# Designing a minibinder against RuvC

The starting design was an 85-residue helical minibinder modelled against bacterial RuvC, the endonuclease that resolves Holliday junctions. Both the structures and the verdicts on whether an edit helped, hurt or preserved binding were computed, not measured.

Target sequence: MGWGIIDVSGSRMTHVANGIAHSVGTDLGVRLLSLYEQLTDVIHTYSPETAAVEQTFVNKDAVGTLKLGQARGIAMLVPAKAGLDIGEYAPNAVKKAVVGVGHAAKAQIDHMVRLQLPGVKIAGPDAADALAIAICHAHHQQSANHLARAIAKASA

Starting binder: MKKEDRDDLERLAREGRGNLSDKELESLLDAFEFMIDRNYSEDEVDNAVSMAERAAGGRYEGKALEMLKFAKRLMKEFIRRRRAQ

Predicted starting complex, target first:
């Protein structure tokens, strides 16, 4: 499972950290606990203000879909336990935010993440995907911030 | 934002303003420009509005709620008209 942390200041985004959480253990419960603990450590280390996950598509492989759903459950649970708001984004929304088009190749996403986060060292493809989701979330948060600021300004 | 897009937004705003003042409408222009520049879909507008509501503790009321509802309607109508062209 890839994870990524970025910092947003106005229109500027900077990389903070990225990595991969590996499920470790023999039993499903132990493997899920391992992911839970690793992601909990990431949140405690970097103290993010909000979280984001990608929406899961049902695929033709029911077993693969179930395993992806279990990992996504942990990815949702950990930020929720920490009291973070969680944004959910369709894969085409993530691609549009990062590349500018909703249909983009995997290499284009990695390339654009590296352009938008200068100097980033990415732990692997899953971490690149996590950073792309974070960038997408940042763009939507900026939209929400513009709306909130406009309303506050008019009410003052 | 392009002049044509601004003119279209101003035209749509006059049609559905409700009780919003010129100053209140003007305060929303930065948010509209941000969404237009990024080619937002209707679903992305819905998400941005929901995120703003959640950030305010889910409790916009009075004029603030009116502004938020207007921003949502105006941007979605703008997007629909652009898709019809």
């Amino acid at each position: 499972m890839g994870w990524g942390i970025i910092d947003v200041s106005g229109s500027r985004m900077t990389h903070v950290a990225n990595g991969i959480a590996h499920s470790v253990g023999t039993d499903l419960g132990v493997r899920l606990l391992s992911l839970y603990e690793q992601l909990t450590d990431v949140i405690h280390t970097y103290s993010p203000e909000t979280a984001a996950v990608e929406q899961t598509f049902v695929n033709k492989d029911a077993v693969g879909t179930l395993k992806l759903g279990q990992a996504r459950g942990i990815a949702m649970l950990v930020p929720a336990k920490a009291g973070l708001d969680i944004g959910e984004y369709a894969p085409n929304a993530v691609k549009k935010a990062v590349v500018g088009v909703g249909h983009a190749a995997k290499a284009q996403i990695d390339h654009m993440v590296r352009l938008q986060l200068p100097g980033v060292k990415i732990a692997g493809p899953d971490a690149a995907d996590a950073l792309a989701i974070a960038i997408c979330h940042a763009h939507h948060q900026q939209s929400a911030n513009h709306l909130a600021r406009a309303i506050a300004k008019a009410s003052a | 934002m392009k002049k044509e897009d601004r003119d279209d937004l101003e035209r749509l705003a006059r049609e559905g303003r409700g009780n919003l003042s010129d100053k209140e409408l003007e305060s929303l222009l930065d948010a509209f420009e941000f969404m237009i520049d990024r080619n937002y879909s209707e679903d992305e507008v819905d998400n941005a509005v929901s995120m703003a509501e959640r950030a305010a503790g889910g409790r916009y009321e009075g004029k603030a709620l009116e502004m938020l509802k207007f921003a949502k309607r105006l941007m979605k109508e703008f997007i629909r008209r652009r898709r019809a062209q």

The binder's helices 2, 3 and 4 lay against a helical stretch near the target's C-terminus, roughly His140 to Ala154. Helix 2 ran along target Gln142, His146 and Ala150, helix 3 met His140 and Ala144, and helix 4 covered Ile151. Binder Asn39 and Glu44 reached across to target Lys96.

## Helix 4 and target Ile151

Round 1 tried Leu68Val in binder helix 4, where the leucine rested against target Ile151. The edit was predicted to be tolerated. Valine kept that contact, and binder Ala52 picked up target Ala148, so a shorter hydrophobic side chain apparently sufficed. The starting design stayed in place.

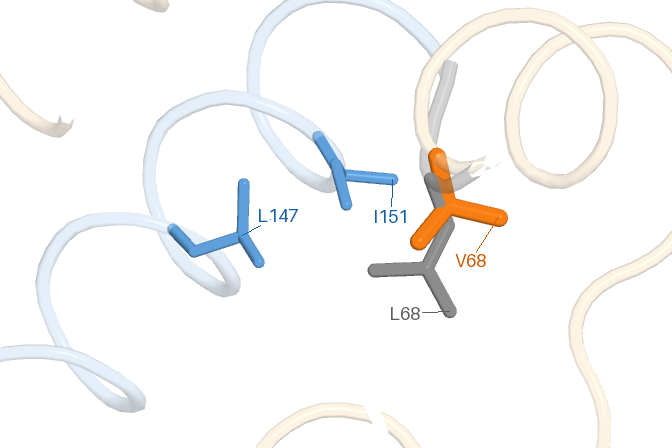
Leu68Val near target Leu147 and Ile151, with the old side chain gray, the new one orange and target residues blue. Only one of the repeated predictions is pictured each time, with dashes for its possible hydrogen bonds; the text counts only contacts that most of the models share.

Round 2 replaced the same Ile151-facing leucine through Leu68Ile. Predicted affinity was essentially unchanged, and the edit was not kept. Isoleucine touched target Leu147 as well as Ile151, a reminder that an extra contact need not bring a benefit.

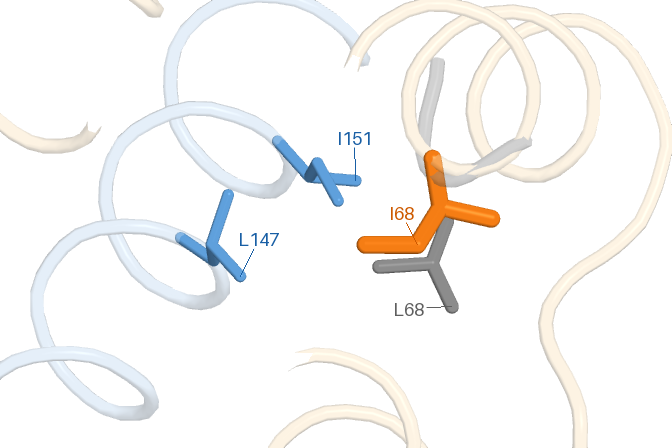
Leu68Ile with target Leu147 and Ile151.

## The interface from target Lys96 to Leu147

In round 3, Ala31Leu enlarged a helix 2 residue that sat against target His146 and Leu147. Predicted affinity decreased. Leucine retained both neighbors and reached Ala150, but the helices probably lay too close here to accommodate the bulk comfortably.

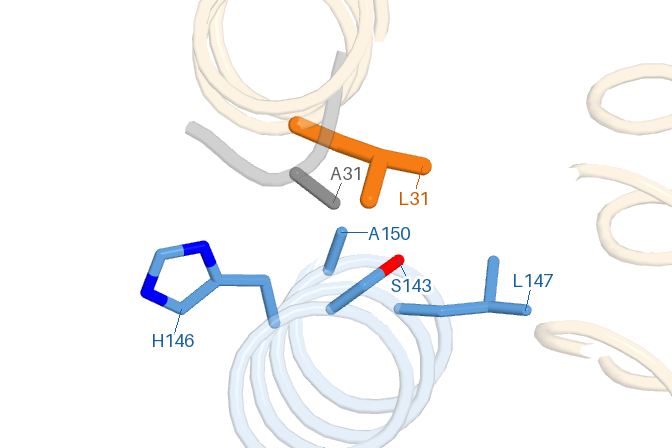
Ala31Leu with target Ser143, His146, Leu147 and Ala150.

Round 4 made Asn39Trp in the loop after helix 2, where the asparagine's backbone hydrogen-bonded to target Lys96. This was predicted to be damaging. Tryptophan settled against target His140 and Ser143, while binder Tyr40 lost its contacts with both and moved toward Lys96. The indole seems to have displaced a better-suited neighbor.

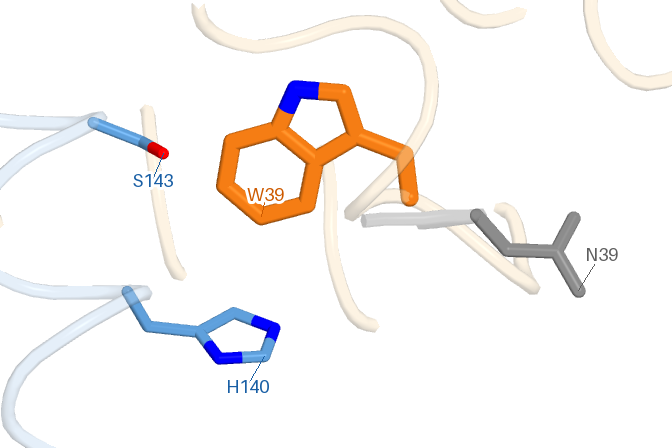
Asn39Trp with target His140 and Ser143, the old binder superimposed on the new pose.

Round 5 introduced Asn47Pro into helix 3, at a residue that only grazed target Tyr89 and His140. The models indicated lower affinity. Proline made no lasting target contact, and binder Glu44 traded its packing against His140 for a hydrogen bond. Since proline lacks a backbone NH, it may have disturbed the helix.

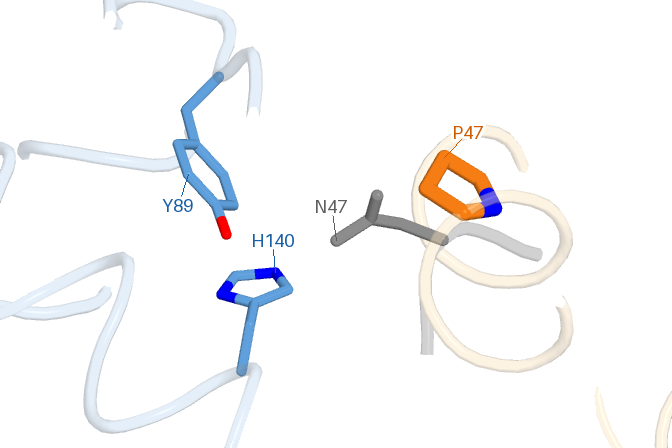
Asn47Pro with target Tyr89 and His140.

One turn along, binder Met51 lay against target His140 and Gln141, and round 6 tested Met51Phe. Predicted affinity fell. The ring kept His140 but exchanged Gln141 for His137, suggesting that flexible methionine followed this surface better than a rigid aromatic.

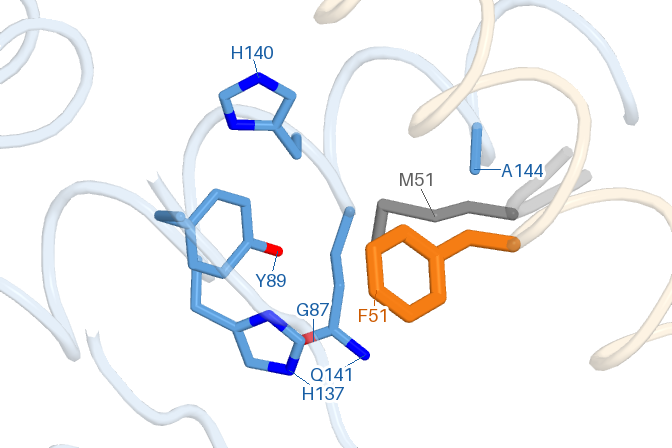
Met51Phe with nearby target residues, including His137, His140 and Gln141.

Round 7 was Glu44Thr. This helix 3 glutamate formed a salt bridge with target Lys96 and leaned against His140. The edit was predicted to be severely damaging, and the binder could no longer be placed reliably. Threonine is short and neutral, so losing the charge pair was a likely cause.

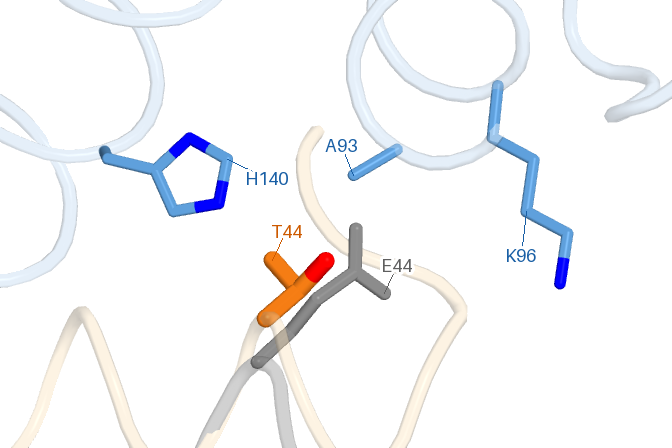
Glu44Thr with target Ala93, Lys96 and His140.

Round 8 returned to the alanine beside target His146 and Leu147 with Ala31Arg. Predicted affinity dropped sharply, leaving no trustworthy arrangement to inspect. Together with the leucine result, this suggested a shortage of room, perhaps aggravated by placing a charge beside hydrophobic Leu147.

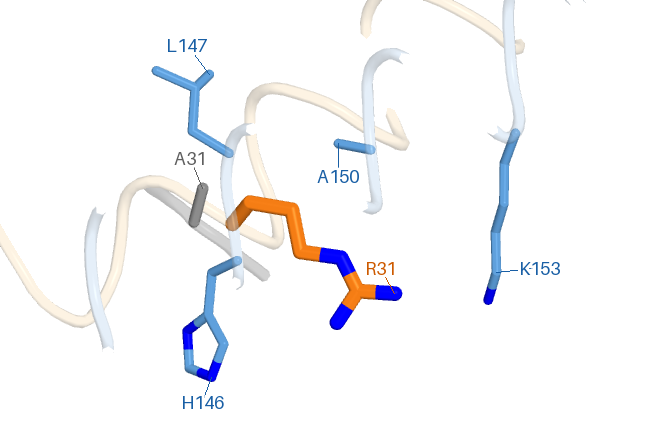
Ala31Arg with target His146, Leu147, Ala150 and Lys153.

In round 9, Glu44Leu replaced the glutamate that paired with target Lys96 and touched His140. A large loss of affinity was predicted, again without a dependable binding mode. Neither a small polar residue nor a hydrophobic one had substituted for glutamate, which pointed to the carboxylate as the important feature.

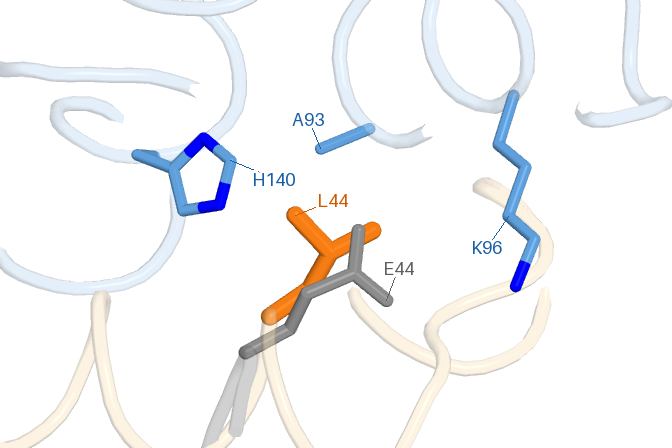
Glu44Leu with target Ala93, Lys96 and His140.

## The Ile151 patch and binder helix 2

Round 10 applied Tyr60Glu to the loop before helix 4, where the tyrosine covered target Ile151. It was predicted to be damaging. Glutamate found no stable partner, and binder Tyr40 also lost its contact with His140. A carboxylate was presumably a poor replacement for an aromatic ring over this nonpolar surface.

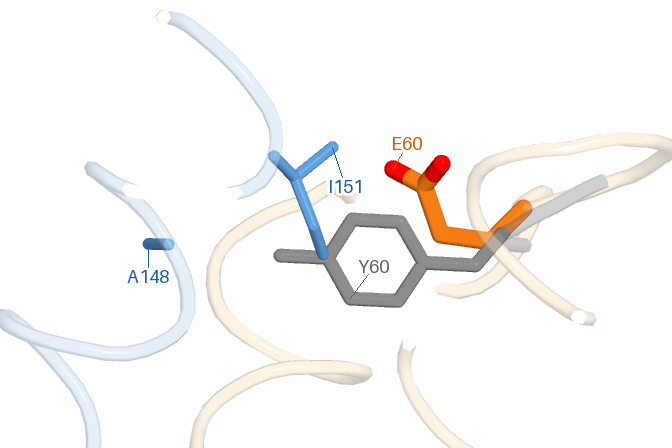
Tyr60Glu with target Ala148 and Ile151.

Round 11 tested Phe34Thr in helix 2, where the ring lay across target Gln142, Ser143 and His146. Predicted affinity increased, and this became the best design so far. Threonine hydrogen-bonded to His146, while binder Arg38 gained hydrogen bonds to Gln142 and the His139 backbone. Removing the ring plausibly let the arginine reach a polar patch better suited to hydrogen bonding.

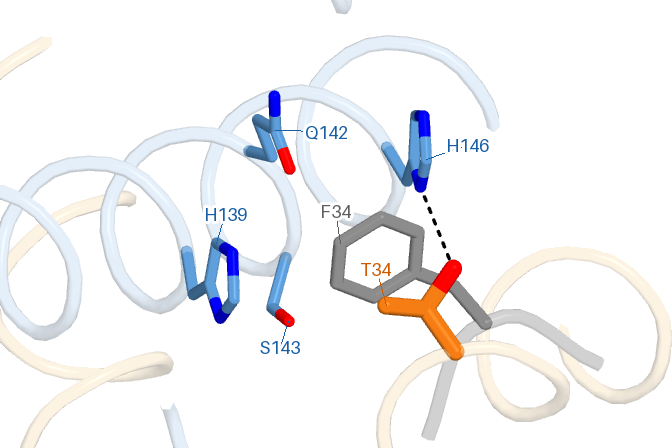
Phe34Thr with target His139, Gln142, Ser143 and His146.

With Thr34 carried forward, round 12 tried Leu68Phe, the leucine now touching both target Leu147 and Ile151. The edit was predicted to be tolerated but was not adopted. Phenylalanine touched only Ile151, while binder Val49 and Ala52 picked up Leu147 and Thr34 hydrogen-bonded to Ser143. Position 68 seemed to accept varied hydrophobic shapes.

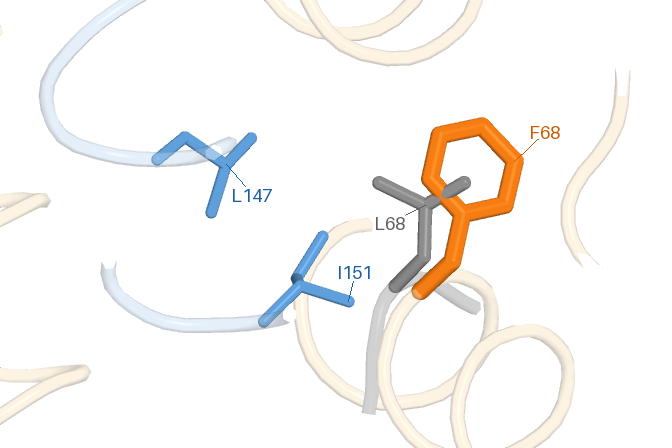
Leu68Phe with target Leu147 and Ile151.

Round 13 reversed a charge with Arg38Glu. The helix 2 arginine had rested against target His139 and hydrogen-bonded to its backbone and to Gln142. Computed affinity went down. Glutamate merely brushed Lys96 and His139, and binder Tyr40 lost its own bond to the His139 backbone. The site probably needed arginine's reach and hydrogen-bond donors.

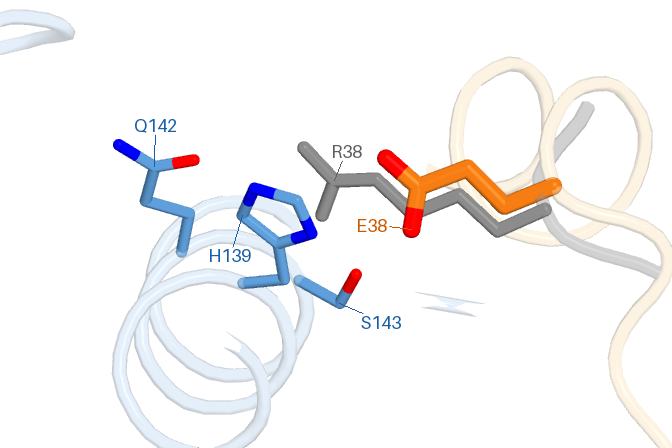
Arg38Glu with target His139, Gln142 and Ser143.

Round 14 made Ile36Val at a helix 2 position with no persistent target contact. Predicted affinity held steady, and Ile36 was retained. Valine also stayed clear of the target, which likely explained the tolerance, although contacts shifted elsewhere. For example, binder Lys63 met target Ser155 and Tyr40 lost its bond to His139.

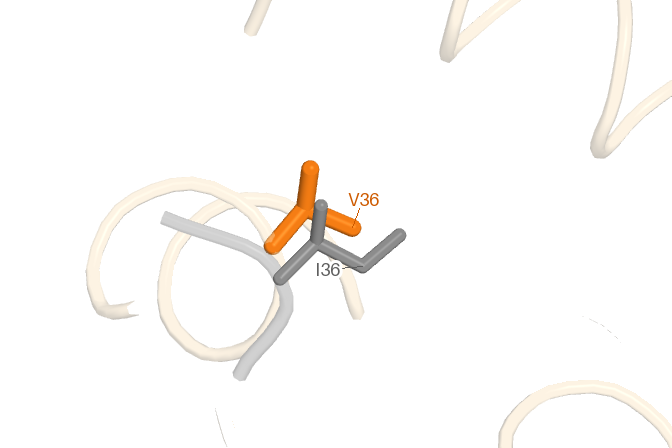
Ile36Val, with no target residue close enough to be drawn.

In round 15, Arg38Gln put a neutral amide in place of the arginine bonded to target His139 and Gln142. This was predicted to be damaging. Gln38 made only a backbone hydrogen bond to Lys96, and the bond between binder Tyr40 and target His139 disappeared, as did Glu44's contact with His140. Glutamate's negative charge therefore seemed unlikely to be the whole explanation in round 13, since both replacements lacked arginine's length and guanidinium group.

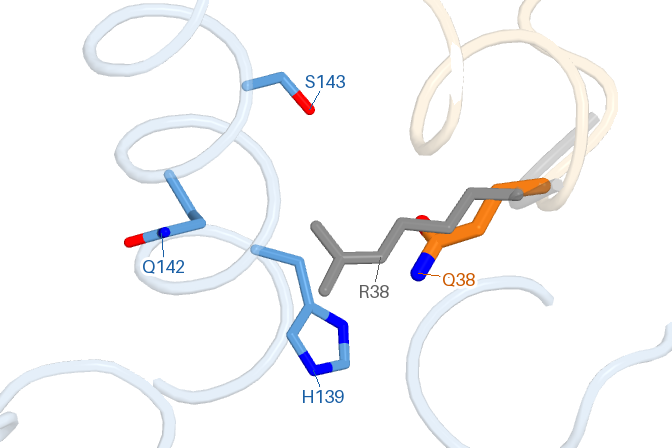
Arg38Gln with target His139, Gln142 and Ser143.

## Helix 3 and the loop before it

Round 16 tested Ala48Ile in helix 3, where alanine only skimmed target His140, Ser143 and Ala144. The edit was predicted to be advantageous, and it joined Thr34 in the best design so far. Isoleucine fitted against those same residues, apparently filling space that alanine had left open. Binder Ser27 regained its hydrogen bond to the Ala150 backbone, though Met35 lost contact with Ser143 and Leu68 with Leu147.

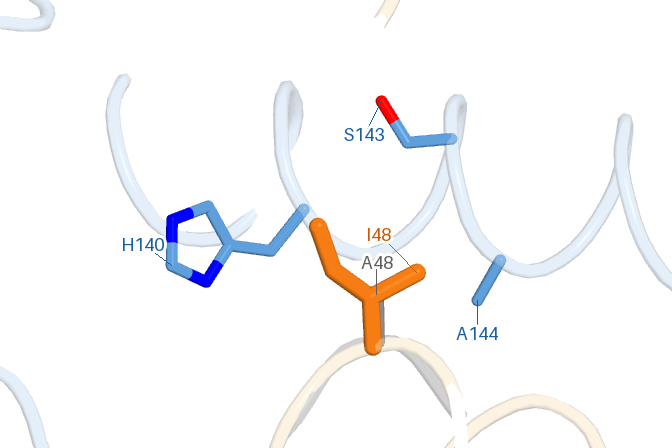
Ala48Ile with target His140, Ser143 and Ala144.

Round 17 made Tyr40Leu in the loop. The tyrosine had lain against target His140 and Ser143, hydrogen-bonding to Ser143 and the His139 backbone. Predicted affinity decreased. Leucine made only glancing contact with Lys96 and His140, and although binder Met35 returned to Ser143, that apparently could not make up for the missing ring and hydroxyl.

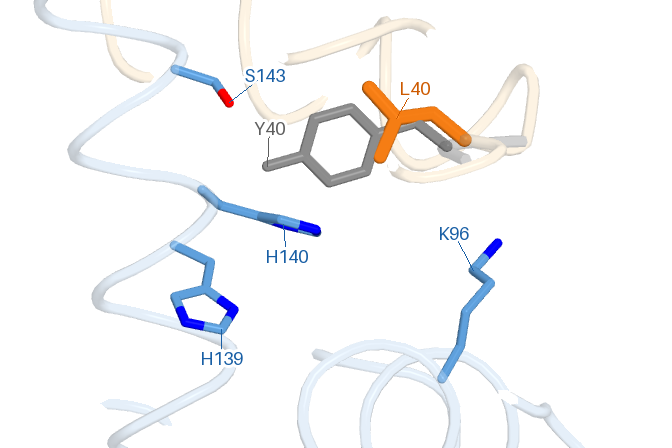
Tyr40Leu with target Lys96, His139, His140 and Ser143.

Round 18 tried Ser41Asp next door, where serine lightly touched target Lys96. Modelled affinity stayed about the same, and the edit was not kept. Aspartate remained on the fringe of Asn92 and Lys96 and formed no salt bridge, suggesting that an acid needed the right geometry as well as a nearby lysine.

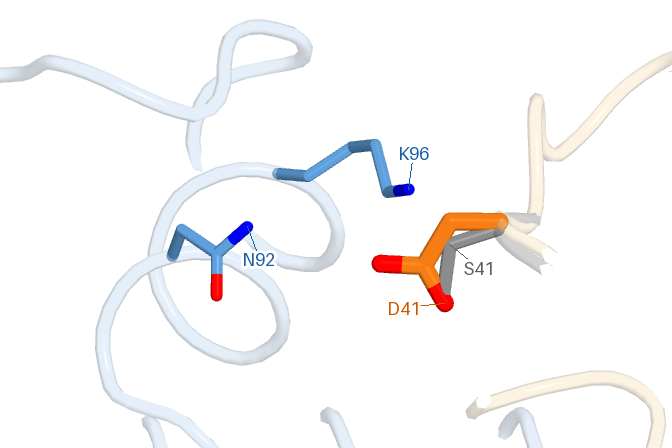
Ser41Asp with target Asn92 and Lys96.

## The interface as a whole

The best design overall was Phe34Thr/Ala48Ile, with a confidently modelled interface and a predicted affinity far above that of the start.

Final binder: MKKEDRDDLERLAREGRGNLSDKELESLLDAFETMIDRNYSEDEVDNIVSMAERAAGGRYEGKALEMLKFAKRLMKEFIRRRRAQ

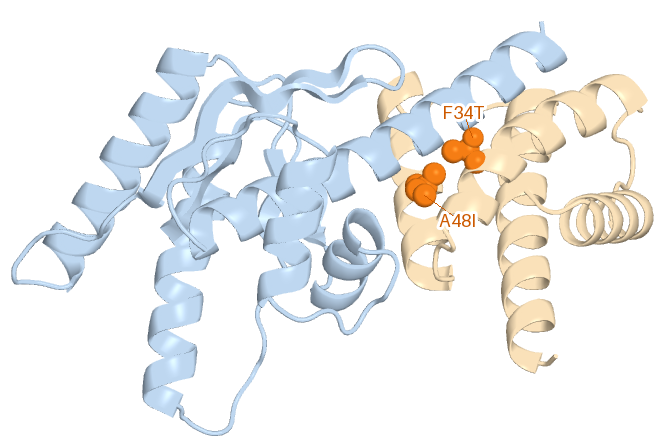
The whole final complex, with the target pale blue, the binder pale orange and side chains that differ from the start as orange spheres.

The predictions favored a polar network around target Lys96 and His139 to Ser143. In the binder, this meant glutamate at 44 to pair with Lys96, arginine at 38 to reach His139 and Gln142, and tyrosine at 40 for both packing and hydrogen bonds. Small, polar threonine was preferred to phenylalanine at 34. It had no steady target contact in the final model, so its value may have lain mostly in making room for Arg38.

For packing, the models favored side chains sized to the available space: isoleucine at binder position 48 against target His140, Ser143 and Ala144, flexible methionine at 51, and alanine at 31 beside His146. Target Ile151 suited nonpolar cover, with tyrosine preferred to glutamate at 60 and several hydrophobic residues acceptable at 68.

The largest predicted penalties came from replacing Glu44 or putting arginine at 31. The predictions also argued against leucine at 31, tryptophan at 39, proline at 47, phenylalanine at 51, and giving up Arg38 or Tyr40.